The binder covers a patch of a bacterial DUF3277 family protein where several strands, a short stretch of helix and the neighboring loops meet. Structures and outcomes here are computed rather than measured, with each change in binding reflecting how a structure prediction model rates that variant's interface.

Target sequence: MGQVKTYNAKEVTIACGSHLVTGLADDSFVSMESGGDGITYKYGCDGEIARAVSPNNTLLIKVTLLQTSDSNSFFQKQHNIDMSPGGDGTFPIMVKDMRGGLLAQADQAWVTKPATRVRGKESNNNEWEIQTGEATMEE

Starting design, a 79-residue helical minibinder: SAEEEAWQRARDIRHLIIANPHLSLAEMADMLRELLRLLILVPREKADSVVEKLEEVIAERPRFREEFERFKEELRRAR

Folding the sequences together gives this model.
């Protein structure tokens, strides 16, 4: 079972290549879960459960953005590129604390699926799920 | 749809293979087995793009060649 680390959105910054993530929802959290049983999916009507496969040393990162954040367009664009045949919408990712300390870094990360609409107390928000390849995490 | 979900998962496995050069042989075999199951469900153009990219990657990682050649043969037979 992987370890999960959760940070208040106000306590971290996230860079995806040259794109600095903005518009993290107030009172939201950034979660980072280390690999193990990482990727699962549901089969259609036949009910068969696909076998989960997740290499060690990967991270699954979840962020929640205000619907108005420009970072929604960035993540959607990268996902669209990635879903075309032969497309490569991967990007490096770096997560730092508010003092600039490195919390996590991976040379390759990608958006796994379109954003999930989530309700905040005062706004509609988008949750994005980002899978990494081999990553370094401070601890 | 089932096809779209299969493609998303296949794309994830492609990226995981590429981005994790230190996979064990057992991990690679498991990933290729799952990838085979998924690529049967997606359009030929998308499946071919995955195989083509993995050819490039495996050329730099020869310890996986035997598993990859088996995967290609099994995919060919399933088509």
């Amino acid at each position: 079972m992987g370890q999960v680390k959760t940070y208040n959105a106000k306590e971290v910054t996230i860079a995806c290549g040259s794109h600095l993530v903005t518009g993290l929802a107030d009172d939201s959290f950034v979660s980072m879960e280390s690999g193990g049983d990482g990727i699962t999916y549901k089969y259609g009507c036949d009910g068969e459960i696909a076998r989960a496969v997740s290499p060690n040393n990967t991270l699954l990162i979840k962020v929640t953005l205000l619907q108005t954040s420009d970072s929604n367009s960035f993540f959607q664009k990268q996902h669209n590129i990635d879903m075309s045949p032969g497309g490569d919408g991967t990007f490096p990712i770096m997560v730092k604390d508010m003092r600039g300390g490195l919390l996590a870094q991976a040379d390759q990360a990608w958006v796994t699926k379109p954003a999930t609409r989530v309700r905040g107390k005062e706004s509609n928000n988008n949750e994005w799920e980002i899978q990494t390849g081999e990553a370094t995490m401070e601890e | 749809s089932a096809e779209e979900e299969a493609w998303q998962r296949a794309r994830d496995i492609r990226h995981l293979i590429i981005a994790n050069p230190h996979l064990s042989l057992a991990e690679m075999a498991d990933m290729l087995r799952e990838l085979l199951r998924l690529l049967i469900l997606v359009p030929r153009e998308k499946a071919d793009s995955v195989v083509e990219k993995l050819e490039e990657v495996i050329a730099e990682r020869p310890r996986f060649r035997e598993e990859f050649e088996r995967f290609k043969e099994e995919l060919r037979r399933a088509r």

The binder's first helix makes most of the contacts. Its W7 and Q8 lie against target M83, its R11 and H15 engage target D82, and its D12, H15 and L16 surround target W110. The following loop meets target E134, the second helix reaches target V53 and P55, and the third rests on target P85. Each variant is made from the incumbent, the best design so far.

Q8→Y + H15→Y + R33→S is predicted to bind far worse than the starting design. On the first helix, Y8 spreads across target H79, M83 and P114, while Y15 keeps the histidine's contacts and adds a hydrogen bond to the backbone of target G87. Binder position 33 has no lasting contact either way. Binder W7 and R14 lose their hydrogen bonds to the target backbone, so the larger rings may disturb their neighbors, though no single mutation can be blamed.

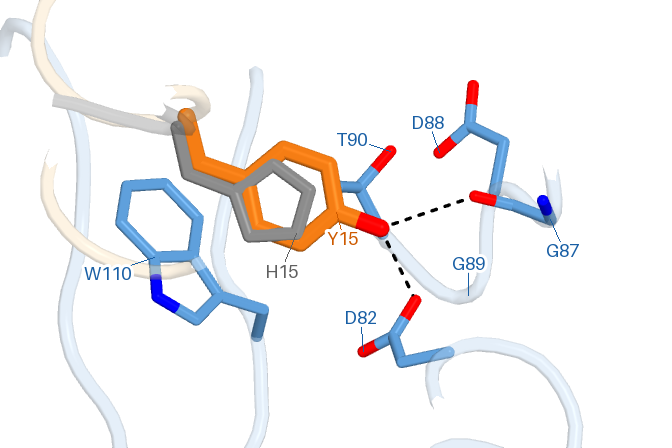
H15→Y near target D82, G87, T90 and W110, with the old side chain gray, the new one orange and target residues blue. Here and below, any dashes link polar atoms that lie close in one sampled model; the discussion ignores those that don't recur across predictions.

M31→I, on the second helix, comes out behind in the prediction. Methionine reaches both target V53 and P55, whereas isoleucine keeps only V53. The shorter, branched side chain may fit this nonpolar spot less well, and a new contact between binder A19 and target W110 does not compensate.

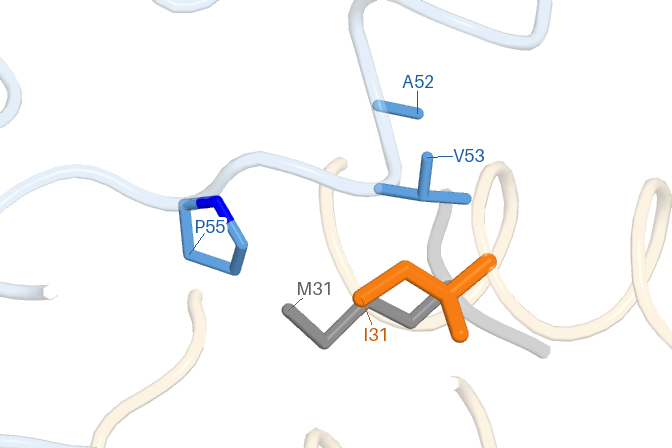
M31→I beside target A52, V53 and P55.

S49→L is predicted to be neutral, so the starting design stays. Serine and leucine both rest against target P85 from the third helix, and the added nonpolar bulk finds no new partner.

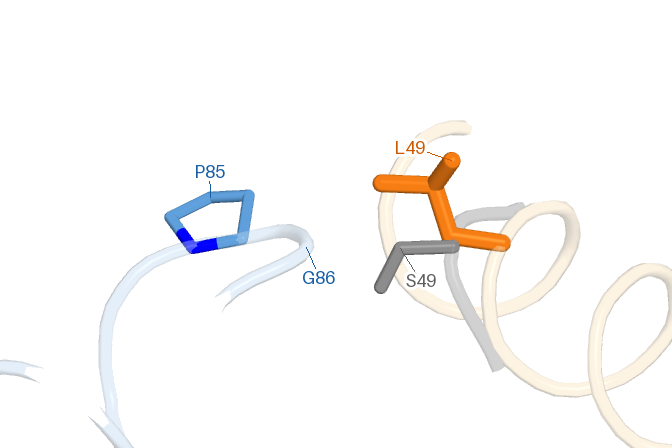
S49→L next to target P85 and G86.

R11→Y + L16→R is computed to be strongly unfavorable, and the model cannot place the binder reliably. In the incumbent, R11 forms a salt bridge with target D82 and hydrogen bonds to the backbone of target V111 and T112, while L16 covers target P55, W110 and Q131. Tyrosine cannot supply that salt bridge, and arginine brings charge to a largely nonpolar contact. Either could contribute.

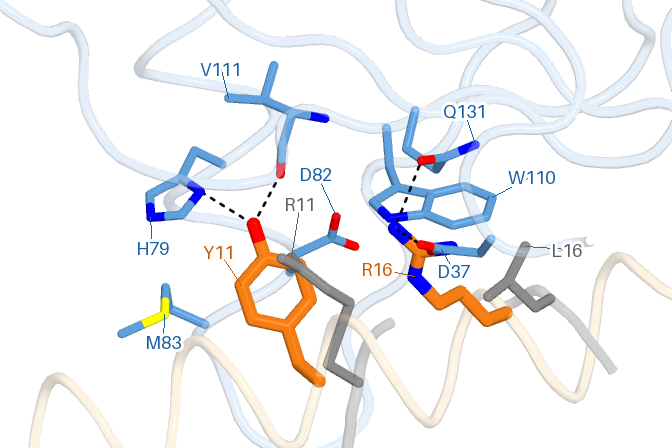
R11→Y + L16→R with target D82, M83, W110, V111 and Q131.

N20→D, in the loop after the first helix, is predicted to be very harmful. Asparagine lies against target P55, G133 and E134 and hydrogen bonds to the E134 backbone. Aspartate retains only the proline contact, and binder H22 also loses its bond to target E134. The likely reason is that a hydrogen bond donor has become a negative charge beside a glutamate.

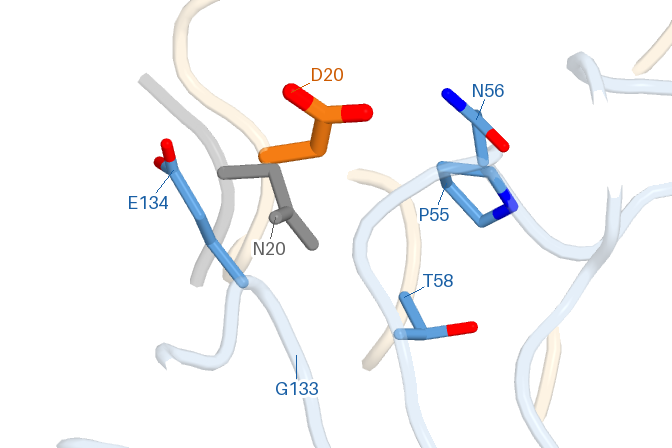
N20→D among target P55, G133 and E134.

D12→H + R37→P is predicted to bind better and becomes the incumbent. H12 keeps the hydrogen bond that aspartate makes to target W110, and its ring also lies against target W110 and Q131. On the second helix, P37 gives up arginine's hydrogen bond to target Y41. Elsewhere, binder Q8 gains a bond to target H79, and binder A19 meets target W110. Fuller coverage of the tryptophan is a plausible explanation, but the two mutations are not tested separately.

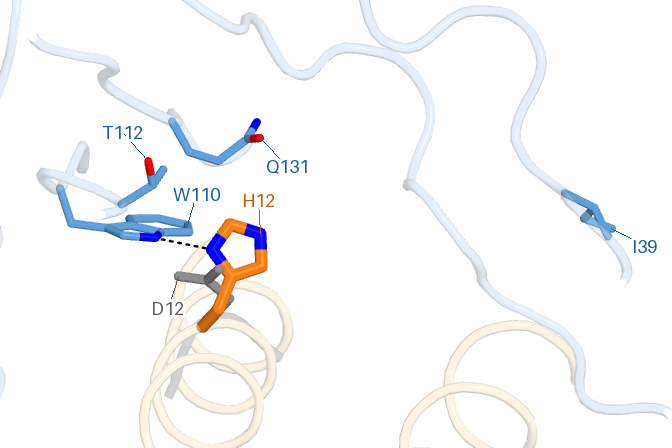
D12→H beside target W110, T112 and Q131.

With I18→V + H22→L + K46→N, predicted binding is about unchanged, and the incumbent stays. Binder position 18 only grazes target Q108 with either side chain, and N46 touches target P85 as lysine does. L22 loses histidine's hydrogen bond to target E134, and binder N20 and P21 no longer press against that residue. The contacts do not explain why these losses carry no apparent cost.

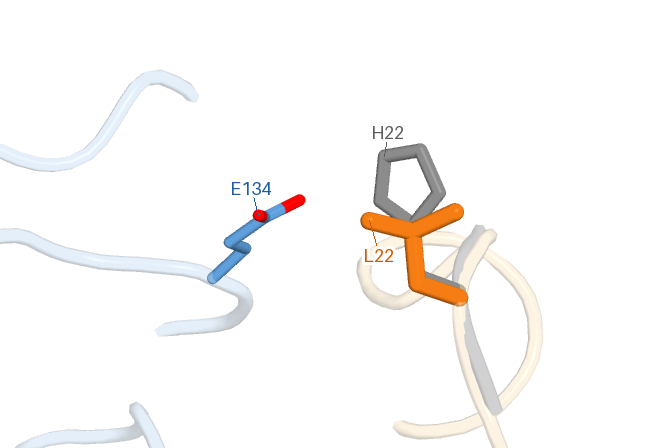
H22→L next to target E134.

E34→W comes out far behind in the prediction. The glutamate, on the second helix, only skims target R51, A52 and V53. Tryptophan settles against target Y43, and the binder docks differently. A large aromatic group at this edge appears to be a poor match for the incumbent's binding arrangement.

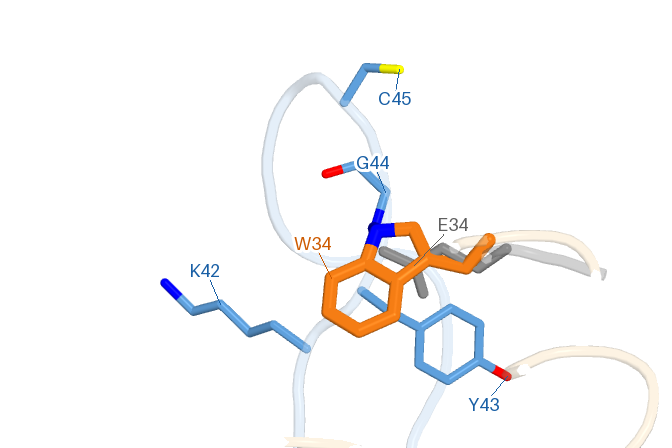
E34→W near target K42, Y43, G44 and C45, with the old binder laid onto the new pose.

Q8→E + R11→I + I18→L is predicted to be harmless but no improvement, and is not kept. E8 preserves the hydrogen bond to target H79 and adds close contact with it, while L18 has no stable partner. I11 still touches target D82 and M83 but lacks arginine's salt bridge and backbone bonds, and the third helix loses some contact with target P85 and G86. Arginine's polar contacts thus seem dispensable here, unless the accompanying mutations offset their loss.

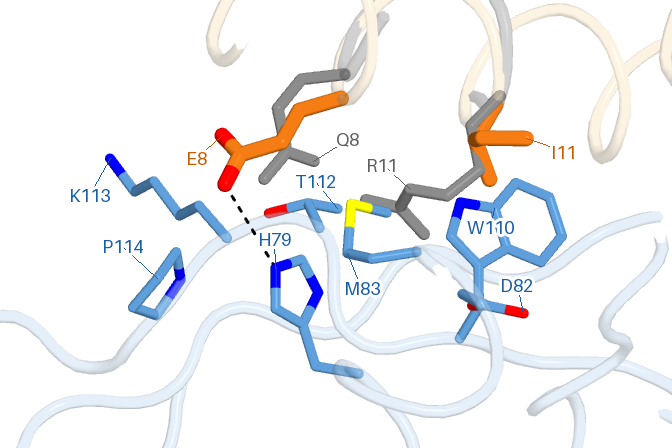
Q8→E + R11→I with target H79, D82, M83 and T112.

For R11→G + A19→L + N20→Q, the computed result is strongly unfavorable, with no dependable placement of the binder. Glycine removes the side chain that pairs with target D82 and tends to weaken a helix. Leucine may crowd the place where binder A19 fits against target Q108 and W110 and bonds backbone to backbone with target E134. Glutamine may carry its amide past the spot that binder N20 uses. These possibilities cannot be separated.

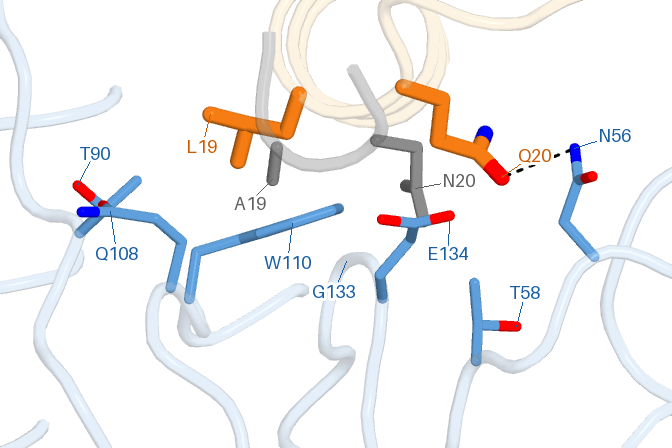
A19→L + N20→Q among target Q108, W110, G133 and E134.

R11→N + L16→I is predicted to bind much worse. N11 bonds to the backbone of target D82 but loses the salt bridge and the bonds to target V111 and T112. I16 keeps target W110 and Q131 and adds P55. Binder Q8 lets go of target H79 and M83, and binder S49 of target G86. Since an earlier variant tolerates losing the arginine, the cause may lie in these wider losses, or in asparagine and isoleucine suiting a helix less well than the residues they replace.

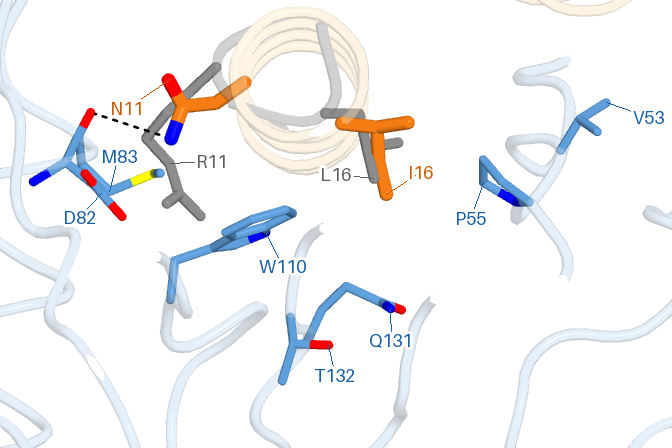
R11→N + L16→I with target P55, D82, M83, W110 and Q131.

Q8→M + L16→M + H22→R comes out ahead in the prediction, and all three mutations are carried forward. M8 trades the hydrogen bond to target H79 for contact with target K113 while staying on M83. M16 covers target W110 and Q131 as leucine does. R22 engages target E134 through a salt bridge and a backbone hydrogen bond. Charge pairing and methionine's flexible nonpolar chain could both help, though their shares are unknown.

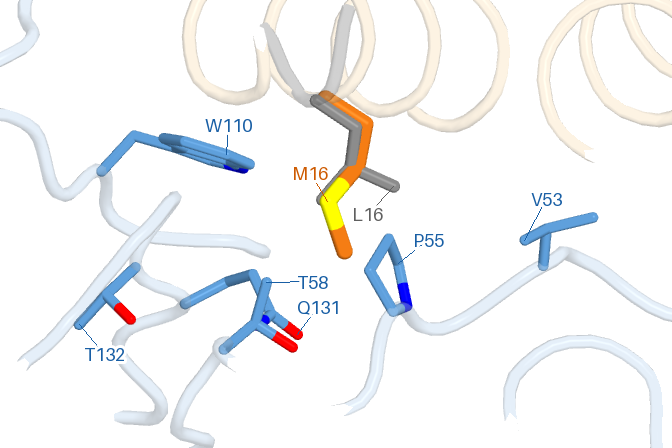
L16→M near target P55, W110 and Q131.

M8→H + M16→A is predicted to be highly deleterious. H8 stays on target M83 but loses K113, while A16 scarcely reaches target W110 and loses Q131. Binder R14 gains a salt bridge to target D82 and binder N20 touches target P55, without rescuing the variant. Alanine probably leaves a gap beside the tryptophan, although the histidine may share the cost.

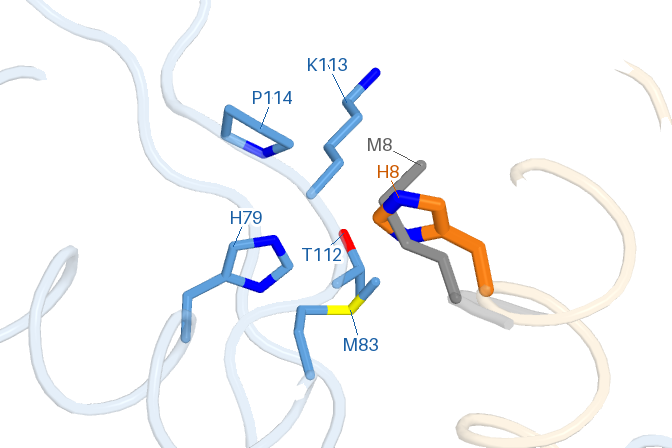
M8→H near target H79, M83 and K113.

H12→W + E34→Q is computed to be unfavorable. W12 still lies against target W110 and Q131 and extends to V53, but it loses histidine's hydrogen bond to W110. Binder position 34 stays peripheral, brushing target V53 instead of R51. The result suggests that the hydrogen bond is worth more than extra bulk, though the glutamine's effect is not isolated.

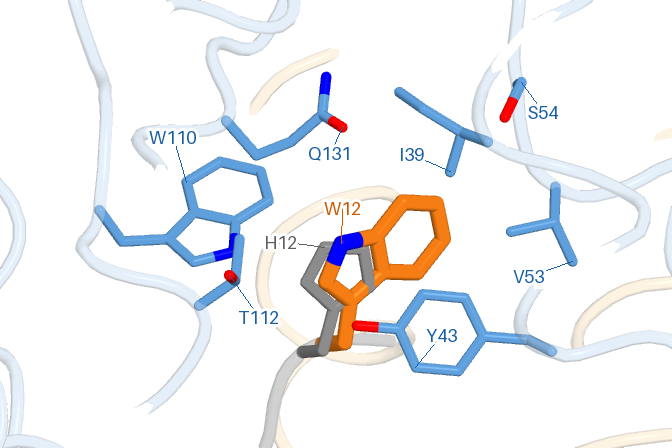
H12→W beside target V53, W110 and Q131.

M31→F comes out level in the prediction, so methionine stays. Phenylalanine holds target P55 and releases V53, the reverse of isoleucine's pattern. Binder M8 also loses target K113, and binder R22 its salt bridge to target E134. Reaching the proline may matter more than reaching the valine, although the two mutations at this position are made on different incumbents.

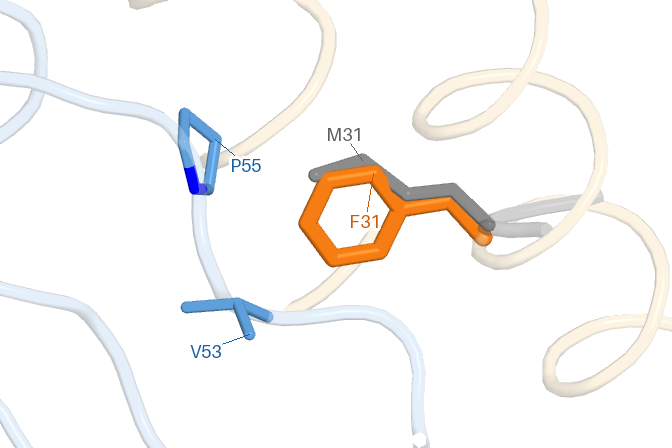
M31→F next to target V53 and P55.

H15→N is predicted to be beneficial and is kept. Asparagine preserves the hydrogen bond to target D82 and the contact with W110, while giving up the ring's close fit against target D82 and T90. Binder R14 leaves the backbone of target G87 and forms a salt bridge and a backbone hydrogen bond with D82. The smaller side chain plausibly makes room for this pairing.

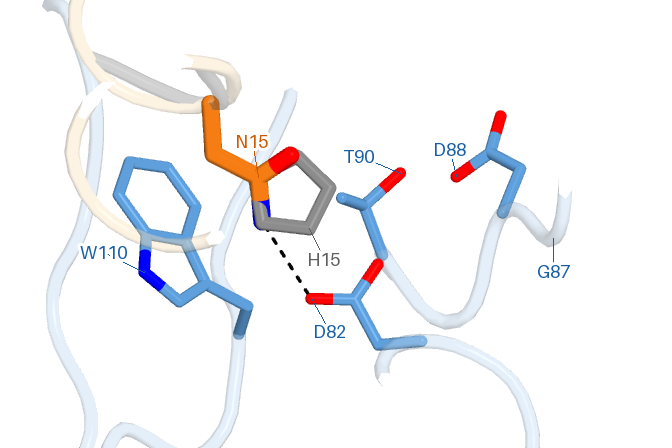
H15→N among target D82, G87, T90 and W110.

This variant is the best design overall. It carries Q8→M + D12→H + H15→N + L16→M + H22→R + R37→P and is predicted to bind far better than the start, with a confidently modelled interface.

Final sequence: SAEEEAWMRARHIRNMIIANPRLSLAEMADMLRELLPLLILVPREKADSVVEKLEEVIAERPRFREEFERFKEELRRAR

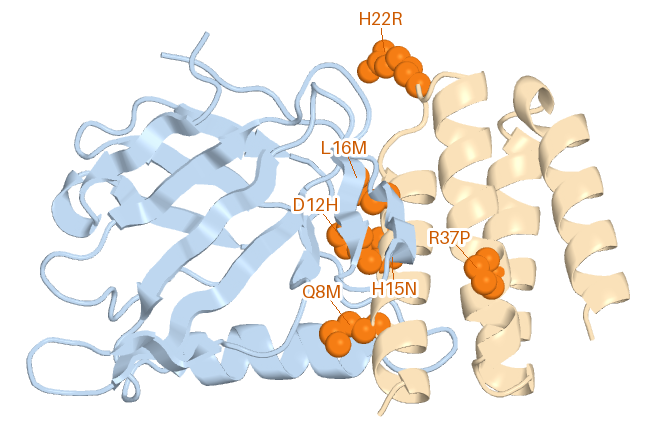
The final complex, with the target pale blue, the binder pale orange and side chains that differ from the start as orange spheres.

The predictions favor a binder whose first helix and following loop hold target W110, D82, M83 and E134. Around the tryptophan, they favor a ring that keeps its hydrogen bond at binder position 12, such as histidine, and a substantial nonpolar side chain at 16, methionine or leucine. Target D82 suits a compact hydrogen bond donor at binder position 15 with arginines at 11 and 14, although isoleucine at 11 is tolerated in one combination. Binder W7 and M8 cover target M83. Beside target E134, the favored design keeps binder A19 and N20 and has arginine at 22, with the clearest evidence for the asparagine. Binder position 31 does best with a nonpolar side chain that reaches target P55, while 18, 46 and 49 appear tolerant of the changes tried.

The clearest things to avoid in the binder, according to the predictions, are aspartate at 20, tryptophan at 34 and isoleucine at 31. Variants with several mutations also argue, less directly, against large aromatics at 12 or 15, against tyrosine, glycine or asparagine at 11, and against a charged, tiny or beta-branched side chain at 16.